# Editing a minibinder against ribonuclease VapC

A histidine stands on a helix of ribonuclease VapC from Actinomycetota, offering a ring that can either pack against a partner or hydrogen-bond to it. Beside it lies a patch of valine and leucines, bordered by acidic side chains and arginines. This surface is the target of a 72-residue helical minibinder.

Target sequence: MIVVDASAAVHLALRDALPRLGPHDAVAPSLLWSETTSAIRHLAWRGDLEQELAERTVRALAEAPIRREPPSSLSLDALRVAARLGWVRTYDAEYLALAERLEVPLLTLDARLSRTARELVGLVPPDSI

Starting binder: GDFSPETLRMFANYAFARRAVAKIAARRHGTSVLSAYSAVLANPELREIIEIGERGDRREFLRRLKELEARQ

This is the structural model for those sequences.
Amino acid sequence: MIVVDASAAVHLALRDALPRLGPHDAVAPSLLWSETTSAIRHLAWRGDLEQELAERTVRALAEAPIRREPPSSLSLDALRVAARLGWVRTYDAEYLALAERLEVPLLTLDARLSRTARELVGLVPPDSI
Amino acid sequence: GDFSPETLRMFANYAFARRAVAKIAARRHGTSVLSAYSAVLANPELREIIEIGERGDRREFLRRLKELEARQ
């Protein structure tokens, strides 16, 4: 079992590689789908993705083998993690809070989150996916 | 959500690179860009060129694109 963040999910989505998560029992906070849709919209806004490809990518994320954690269960834990780390925002803290609760590593490609996650929960090697 | 600027740049670089390679492949095979967009990942040479673009090595990426175009 692994927790997947939005950076890793978009990376896999852009490469048609989301099905590779199937064997790993992937889970994420419900925030994942809002964050990934926002990133894909950003790419479309810049002209890096055509609208049809952006829609296909969002649909692939919705159908991806990633279990959704109920949003109400993480808010307090995310607040506590953010406070412990001196973070102003709780979005990345939701992924860490879920990984801590489940005692499983985090899959992320974001360098800032990777540095913190390595020490707290452990990292999934990106080449193992 | 807050992606780092570095992460957003990587996404943009990859999407641009794959689309640029797909346009060349579509012209070469007489197919749609959308169809070629999916198909280019089956070719190791095209994957390598996309990865060069993703890293942000724009000079090398454009050089490899020109070589690819010249072969038709």

All structures here are computed models, and the binding outcomes are predictions drawn from them rather than measurements. Each round edits the baseline, the best design so far, and edits carry forward only when they improve on it.

## Round 1: L8V and F11Y

Binder L8 only grazes target H42, while binder F11 rests against target S7, V10, H11, L14 and L43. With L8V and F11Y in place, the binder is predicted to bind worse.

V8 has no lasting contact. The tyrosine keeps most of the packing and hydrogen-bonds to the backbone of target S7, but that bond may not repay the cost of taking a hydroxyl out of water.

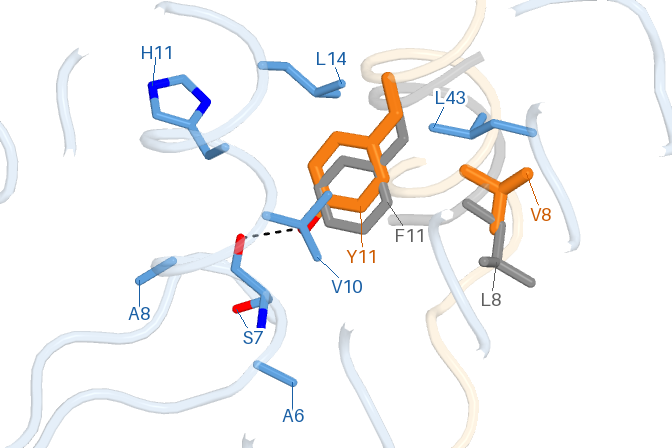
F11Y and L8V, with old side chains in gray, new ones in orange, and target residues including S7, V10, H11 and L43 in blue. The close-ups each come from a single predicted structure, whose polar contacts are dashed; the text goes by what most predictions agree on, which may be fewer bonds.

## Round 2: F11R and F16R

F11R replaces the same ring, and F16R replaces one that brushes target D48. Against the baseline, predicted binding is weaker.

Binder R16 forms a salt bridge with target D48, but binder R11 loses target S7 and L43. An exposed ion pair may be poor compensation for placing a positive charge among nonpolar side chains.

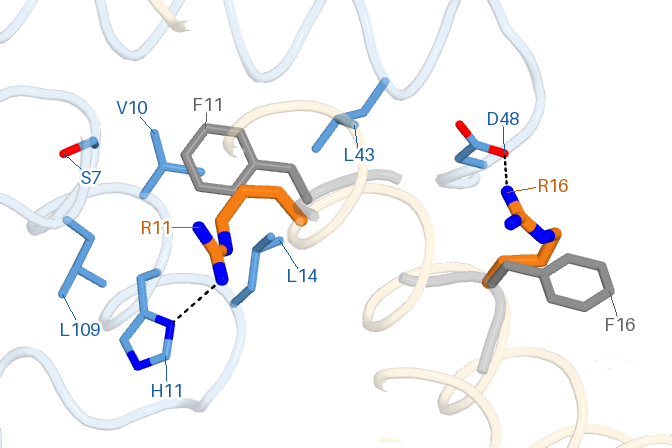
F11R and F16R beside target V10, H11, L14, L43 and D48.

## Round 3: D2E and Y37E

Binder D2 forms a salt bridge with target R89, and binder Y37 leans on target L53. The edits D2E and Y37E loosen the modelled grip.

Although E2 keeps the charge, it loses the bridge. E37 gives up the leucine contact and sits near target E50, where repulsion is likely. Either change could account for the result.

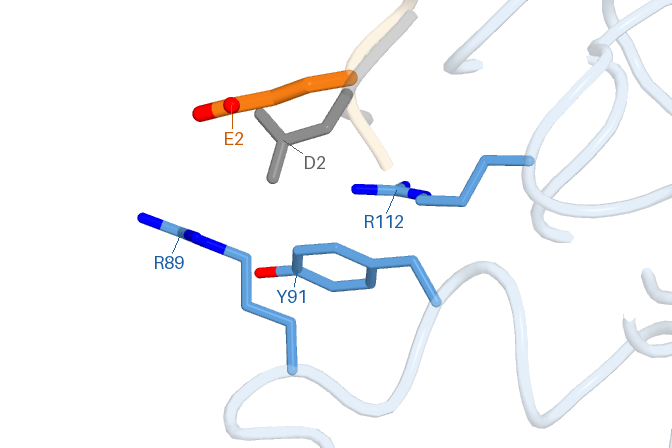
D2E with target R89, Y91 and R112.

## Round 4: R19S and S38N

Binder R19 pairs with target E50, and binder S38 hydrogen-bonds to target R56. Set against the baseline, the R19S and S38N variant shows far superior predicted binding and becomes the new baseline.

S19 makes only light contact, but binder K23 takes over the salt bridge to target E50, and binder Y37 now reaches target L49. N38 keeps the bond to target R56. Removing the bulky arginine may let its neighbours settle closer, though neither edit is tested alone.

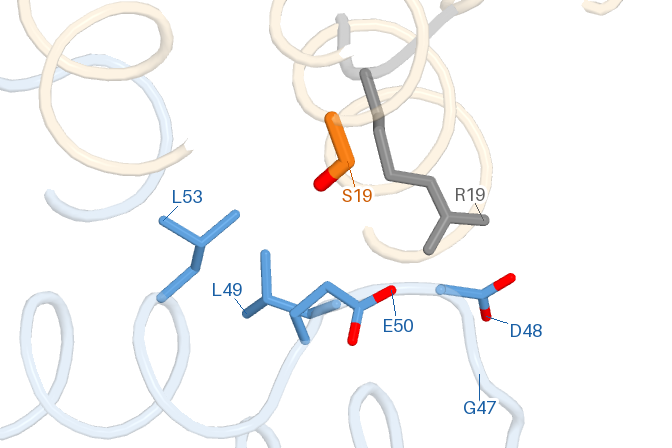
R19S near target D48, L49, E50 and L53.

## Round 5: Y14F and Y37L

Binder Y14 lies against target L14 and R15, and binder Y37 covers target L49, L53 and R56. With Y14F and Y37L in place, the target is expected to be engaged less well than by the baseline.

F14 keeps its partners and adds target H11, whereas L37 reaches only target L53. The salt bridge from binder K23 also disappears. Reduced coverage at position 37 is a plausible cause.

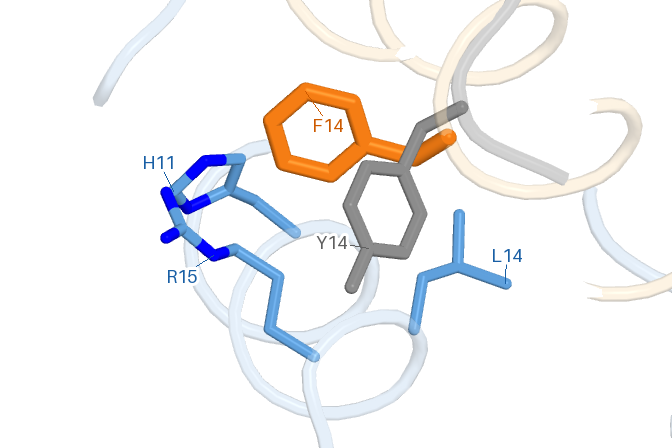
Y14F beside target H11, L14 and R15.

## Round 6: F11M and L34E

F11M swaps the ring on the target's nonpolar patch for a flexible chain, and L34E replaces a leucine touching target E52 and R56. For this variant, predicted binding deteriorates.

Binder M11 loses target H11 and L14, while binder E34 gains a salt bridge to target R59. Binder Y37 and L41 also shed contacts, so the lost packing may outweigh the new ion pair.

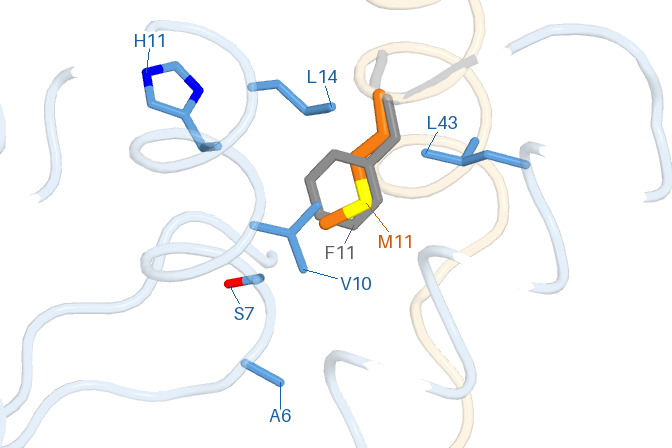
F11M among target S7, V10, H11, L14 and L43.

## Round 7: E6K and R18Q

Binder E6 skims target A111. Binder R18 bonds to the backbone of target L14 and pairs with target D16, despite lying near the positive R56. With E6K and R18Q, the binder is predicted to bind far worse.

Q18 keeps the backbone bond but loses the salt bridge, and K6 finds no steady partner. Binder S4 and T7 also lose hydrogen bonds to target D110. Disturbing both polar anchors could explain the size of the drop.

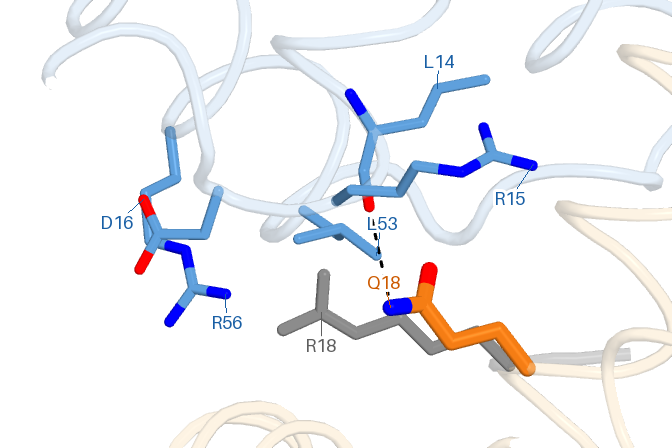
R18Q with target L14, D16 and R56.

## Round 8: M10L and V33A

Binder M10 has no stable contact with the target, and binder V33 just reaches target L53. Compared with the baseline, M10L with V33A gives weaker computed binding.

Neither new residue holds a contact, and packing slips between binder K23 and target E50, and between binder Y37 and target L49. The effect may be indirect, since the edited residues' own contacts explain little.

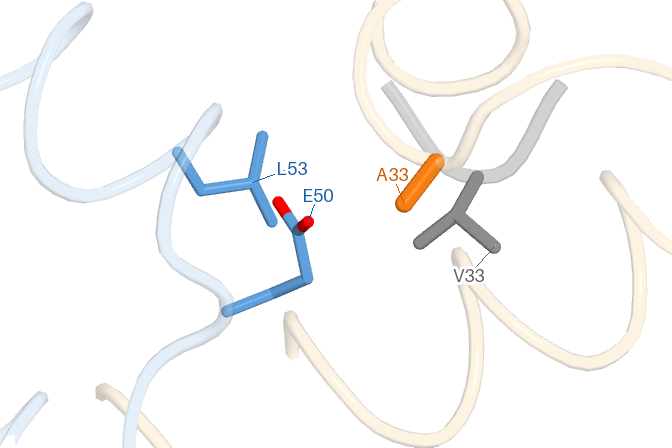
V33A near target E50 and L53.

## Round 9: F11E and Y14F

F11E puts an acid in place of the ring spanning target S7, V10, H11, L14 and L43, while Y14F removes a hydroxyl beside target L14 and R15. The modelled grip stays about as it was, and the baseline is kept.

Binder E11 hydrogen-bonds to target H11 and forms a salt bridge with target R15, and F14 packs as the tyrosine did. These polar gains may offset the lost packing, which suggests that position 11 can work without a ring.

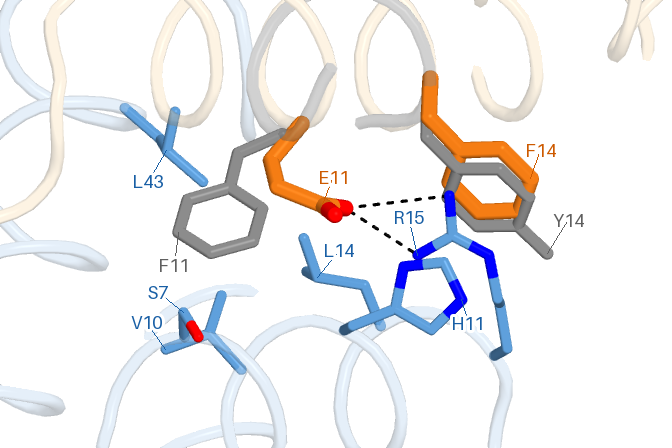
F11E and Y14F with target H11, L14, R15 and L43.

## Round 10: S19F and Y37G

Binder S19 sits lightly by target D48, L49 and L53, and binder Y37 lies across target L49, L53 and R56. Next to the baseline, the S19F and Y37G variant has far inferior predicted binding.

The model cannot place this binder reliably, so no new contacts can be read. In general, glycine removes packing and destabilizes helices, and phenylalanine could crowd a space that suits serine.

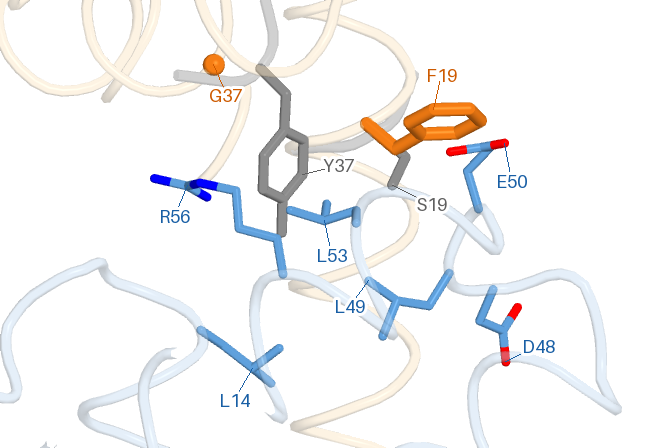
S19F and Y37G with target D48, L49, L53 and R56.

## Round 11: F11Y and A15L

F11Y returns to the nonpolar patch, now with A15L, which enlarges an alanine tucked against target D48 and L49. With both in place, the target is predicted to be engaged worse than by the baseline.

The tyrosine again bonds to the backbone of target S7, and the leucine touches target L14 and L49. However, binder S4 and T7 release target D110, perhaps because the added bulk shifts the first helix.

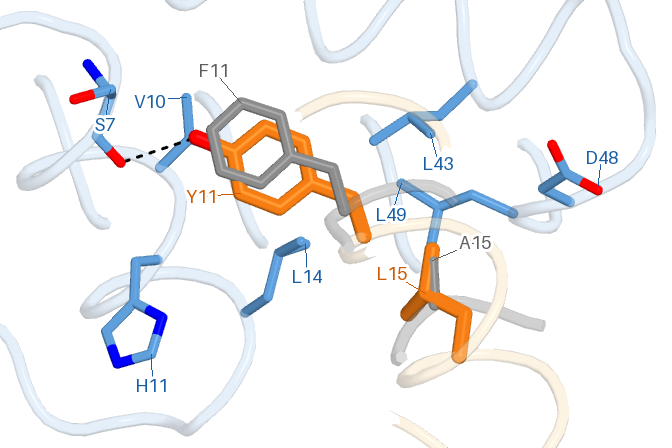
F11Y and A15L among target S7, L14, L43, D48 and L49.

## Round 12: S4K and L34K

Binder S4 hydrogen-bonds to target D110 through both backbone and side chain and touches target R112. Binder L34 rests on target E52 and R56. For the S4K and L34K variant, binding is expected to deteriorate sharply.

K4 loses the hydrogen bonds, and K34 retains only target E52. Lysine probably cannot copy serine's compact bonding geometry, and both edits bring positive charge toward target arginines.

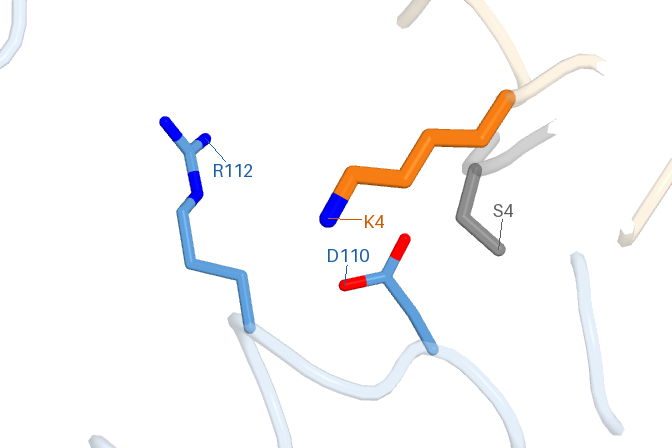
S4K beside target D110 and R112.

## Round 13: F11L and N38Y

Binder F11 covers the patch around target V10, and binder N38 hydrogen-bonds to target R56. Carrying F11L and N38Y, the binder is predicted to bind much worse.

The leucine misses target S7 and L43. Y38 trades the hydrogen bond for packing against target D16 and R56, while binder Y37 loses target L49 and R56. The fit seems to suffer along both helices.

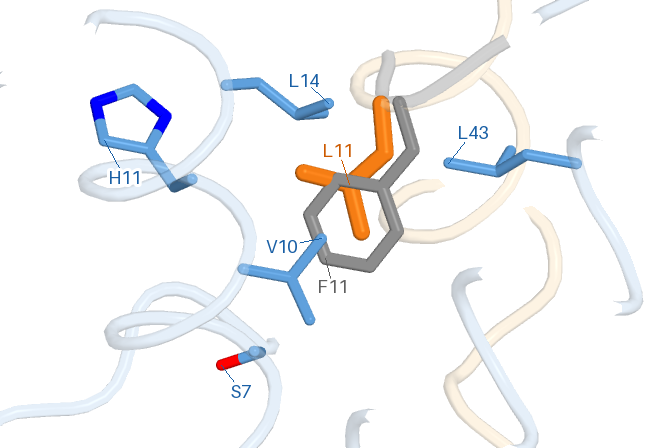
F11L among target S7, V10, H11, L14 and L43.

## Round 14: G1K and F3Q

The backbone of binder G1 bonds to target E35. Binder F3 nestles against target A6, S7 and A39, with a backbone bond to target R112. Relative to the baseline, G1K with F3Q is computed to bind more weakly.

K1 gains a salt bridge to target D92, but Q3 scarcely touches the target, and binder S4 and T7 let go of target D110. The phenyl ring may help seat this whole loop.

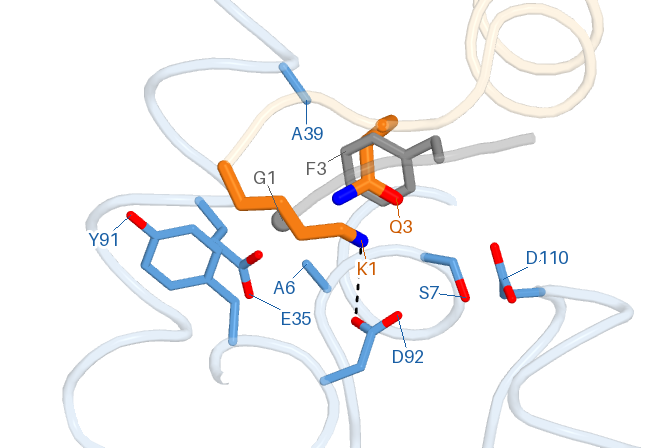
G1K and F3Q with target A6, S7, E35, A39 and D92.

## Round 15: Y14E and V33L

Binder Y14 contacts target L14 and R15, and binder V33 grazes target L53. The edits Y14E and V33L tighten the modelled grip, and both join the baseline.

Binder E14 hydrogen-bonds to target H11, and the longer L33 packs against target E50 and L53. Binder M10 and A15 gain packing too, although binder F11 loses target H11 and L14. The new bond, the longer reach or both may be responsible.

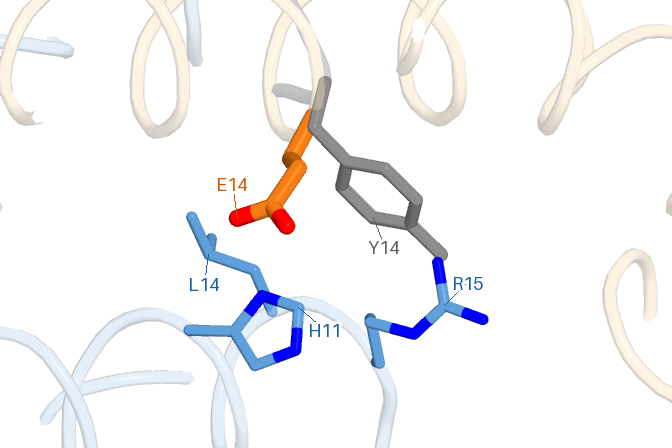
Y14E beside target H11, L14 and R15.

## Round 16: F16Y and Y37T

Binder F16 brushes target D48, and binder Y37 spans target L49, L53 and R56. Set against the baseline, the F16Y and Y37T variant has inferior predicted binding.

Binder Y16 and target D48 form a hydrogen bond between their backbones, but T37 touches only target L53. As before, a smaller residue at 37 probably leaves too much of this surface uncovered.

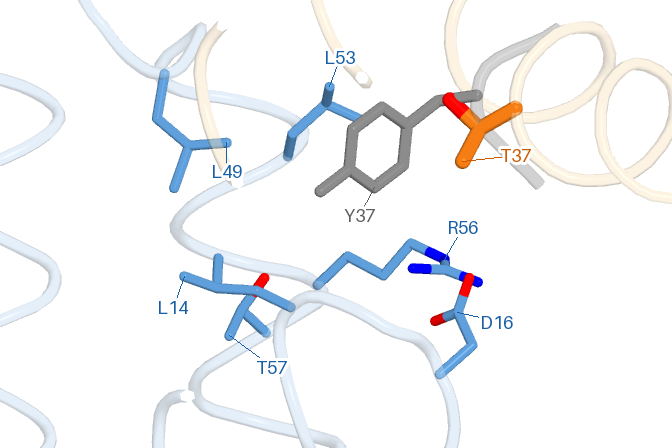
Y37T near target L49, L53 and R56.

## Round 17: F16Y and K23Y

F16Y is tried again beside target D48, this time with K23Y, which replaces the lysine paired with target E50. In the prediction, the target is engaged about as well as by the baseline, which stays.

Y16 makes only glancing contact, and Y23 has no steady partner. The salt bridge therefore looks dispensable, and Y37T becomes the likelier cause of the previous round's loss.

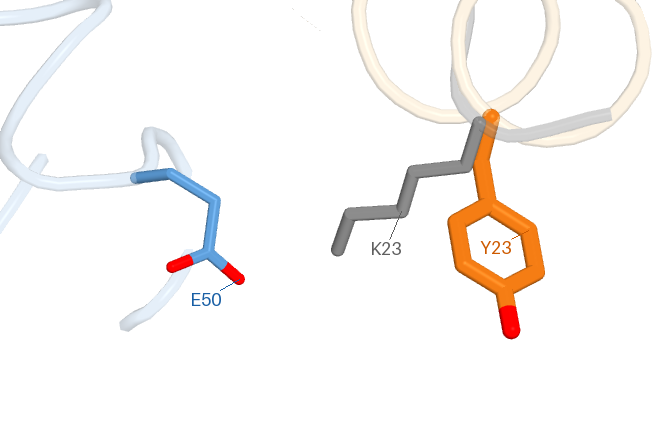
K23Y with target E50.

## Round 18: A15I and K23D

Binder A15 fits among target L14, L43, D48 and L49, and binder K23 pairs with target E50. For the A15I and K23D variant, predicted binding deteriorates greatly.

I15 loses target L43, D23 holds no contact, and the binder's opening loop loses bonds to target R89 and D110. As with A15L, extra bulk may displace the helix, though an acid near target E50 could also contribute.

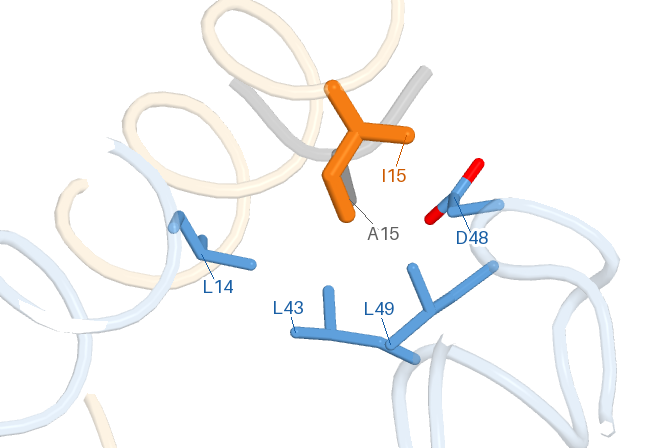
A15I among target L14, L43, D48 and L49.

## The resulting design

The best design overall comes from round 15 and carries Y14E, R19S, V33L and S38N. Its interface is modelled with confidence, and it is predicted to bind far better than the starting binder.

Final binder: GDFSPETLRMFANEAFARSAVAKIAARRHGTSLLSAYNAVLANPELREIIEIGERGDRREFLRRLKELEARQ

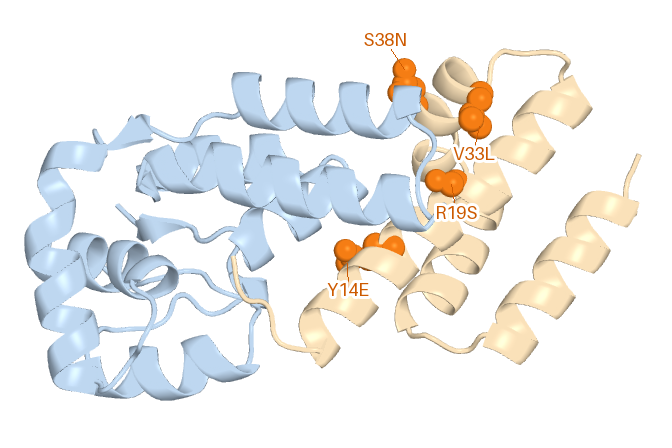
The whole final complex, with the target pale blue, the binder pale orange, and the side chains changed by Y14E, R19S, V33L and S38N as orange spheres.

## What this target wants from a binder

The predictions favor an opening loop seated by binder F3, with the small hydroxyl residues S4 and T7 bonding to target D110. Along the binder's first helix, they favor phenylalanine at 11 on the nonpolar patch, a small alanine at 15, and arginine at 18 to pair with target D16. Glutamate reaching target H11 appears in an improved design at position 14 and in an equivalent one at 11.

Around target L49, L53 and R56, the preferred binder has a small serine at 19, leucines at 33 and 34, a broad tyrosine at 37 and a hydrogen-bonding asparagine at 38. Because the edits come in pairs, these individual preferences remain inferences.

The predictions argue against adding bulk at 15, shrinking 37, or disturbing the bonds to target D110. They also seldom reward giving up packing for a new salt bridge.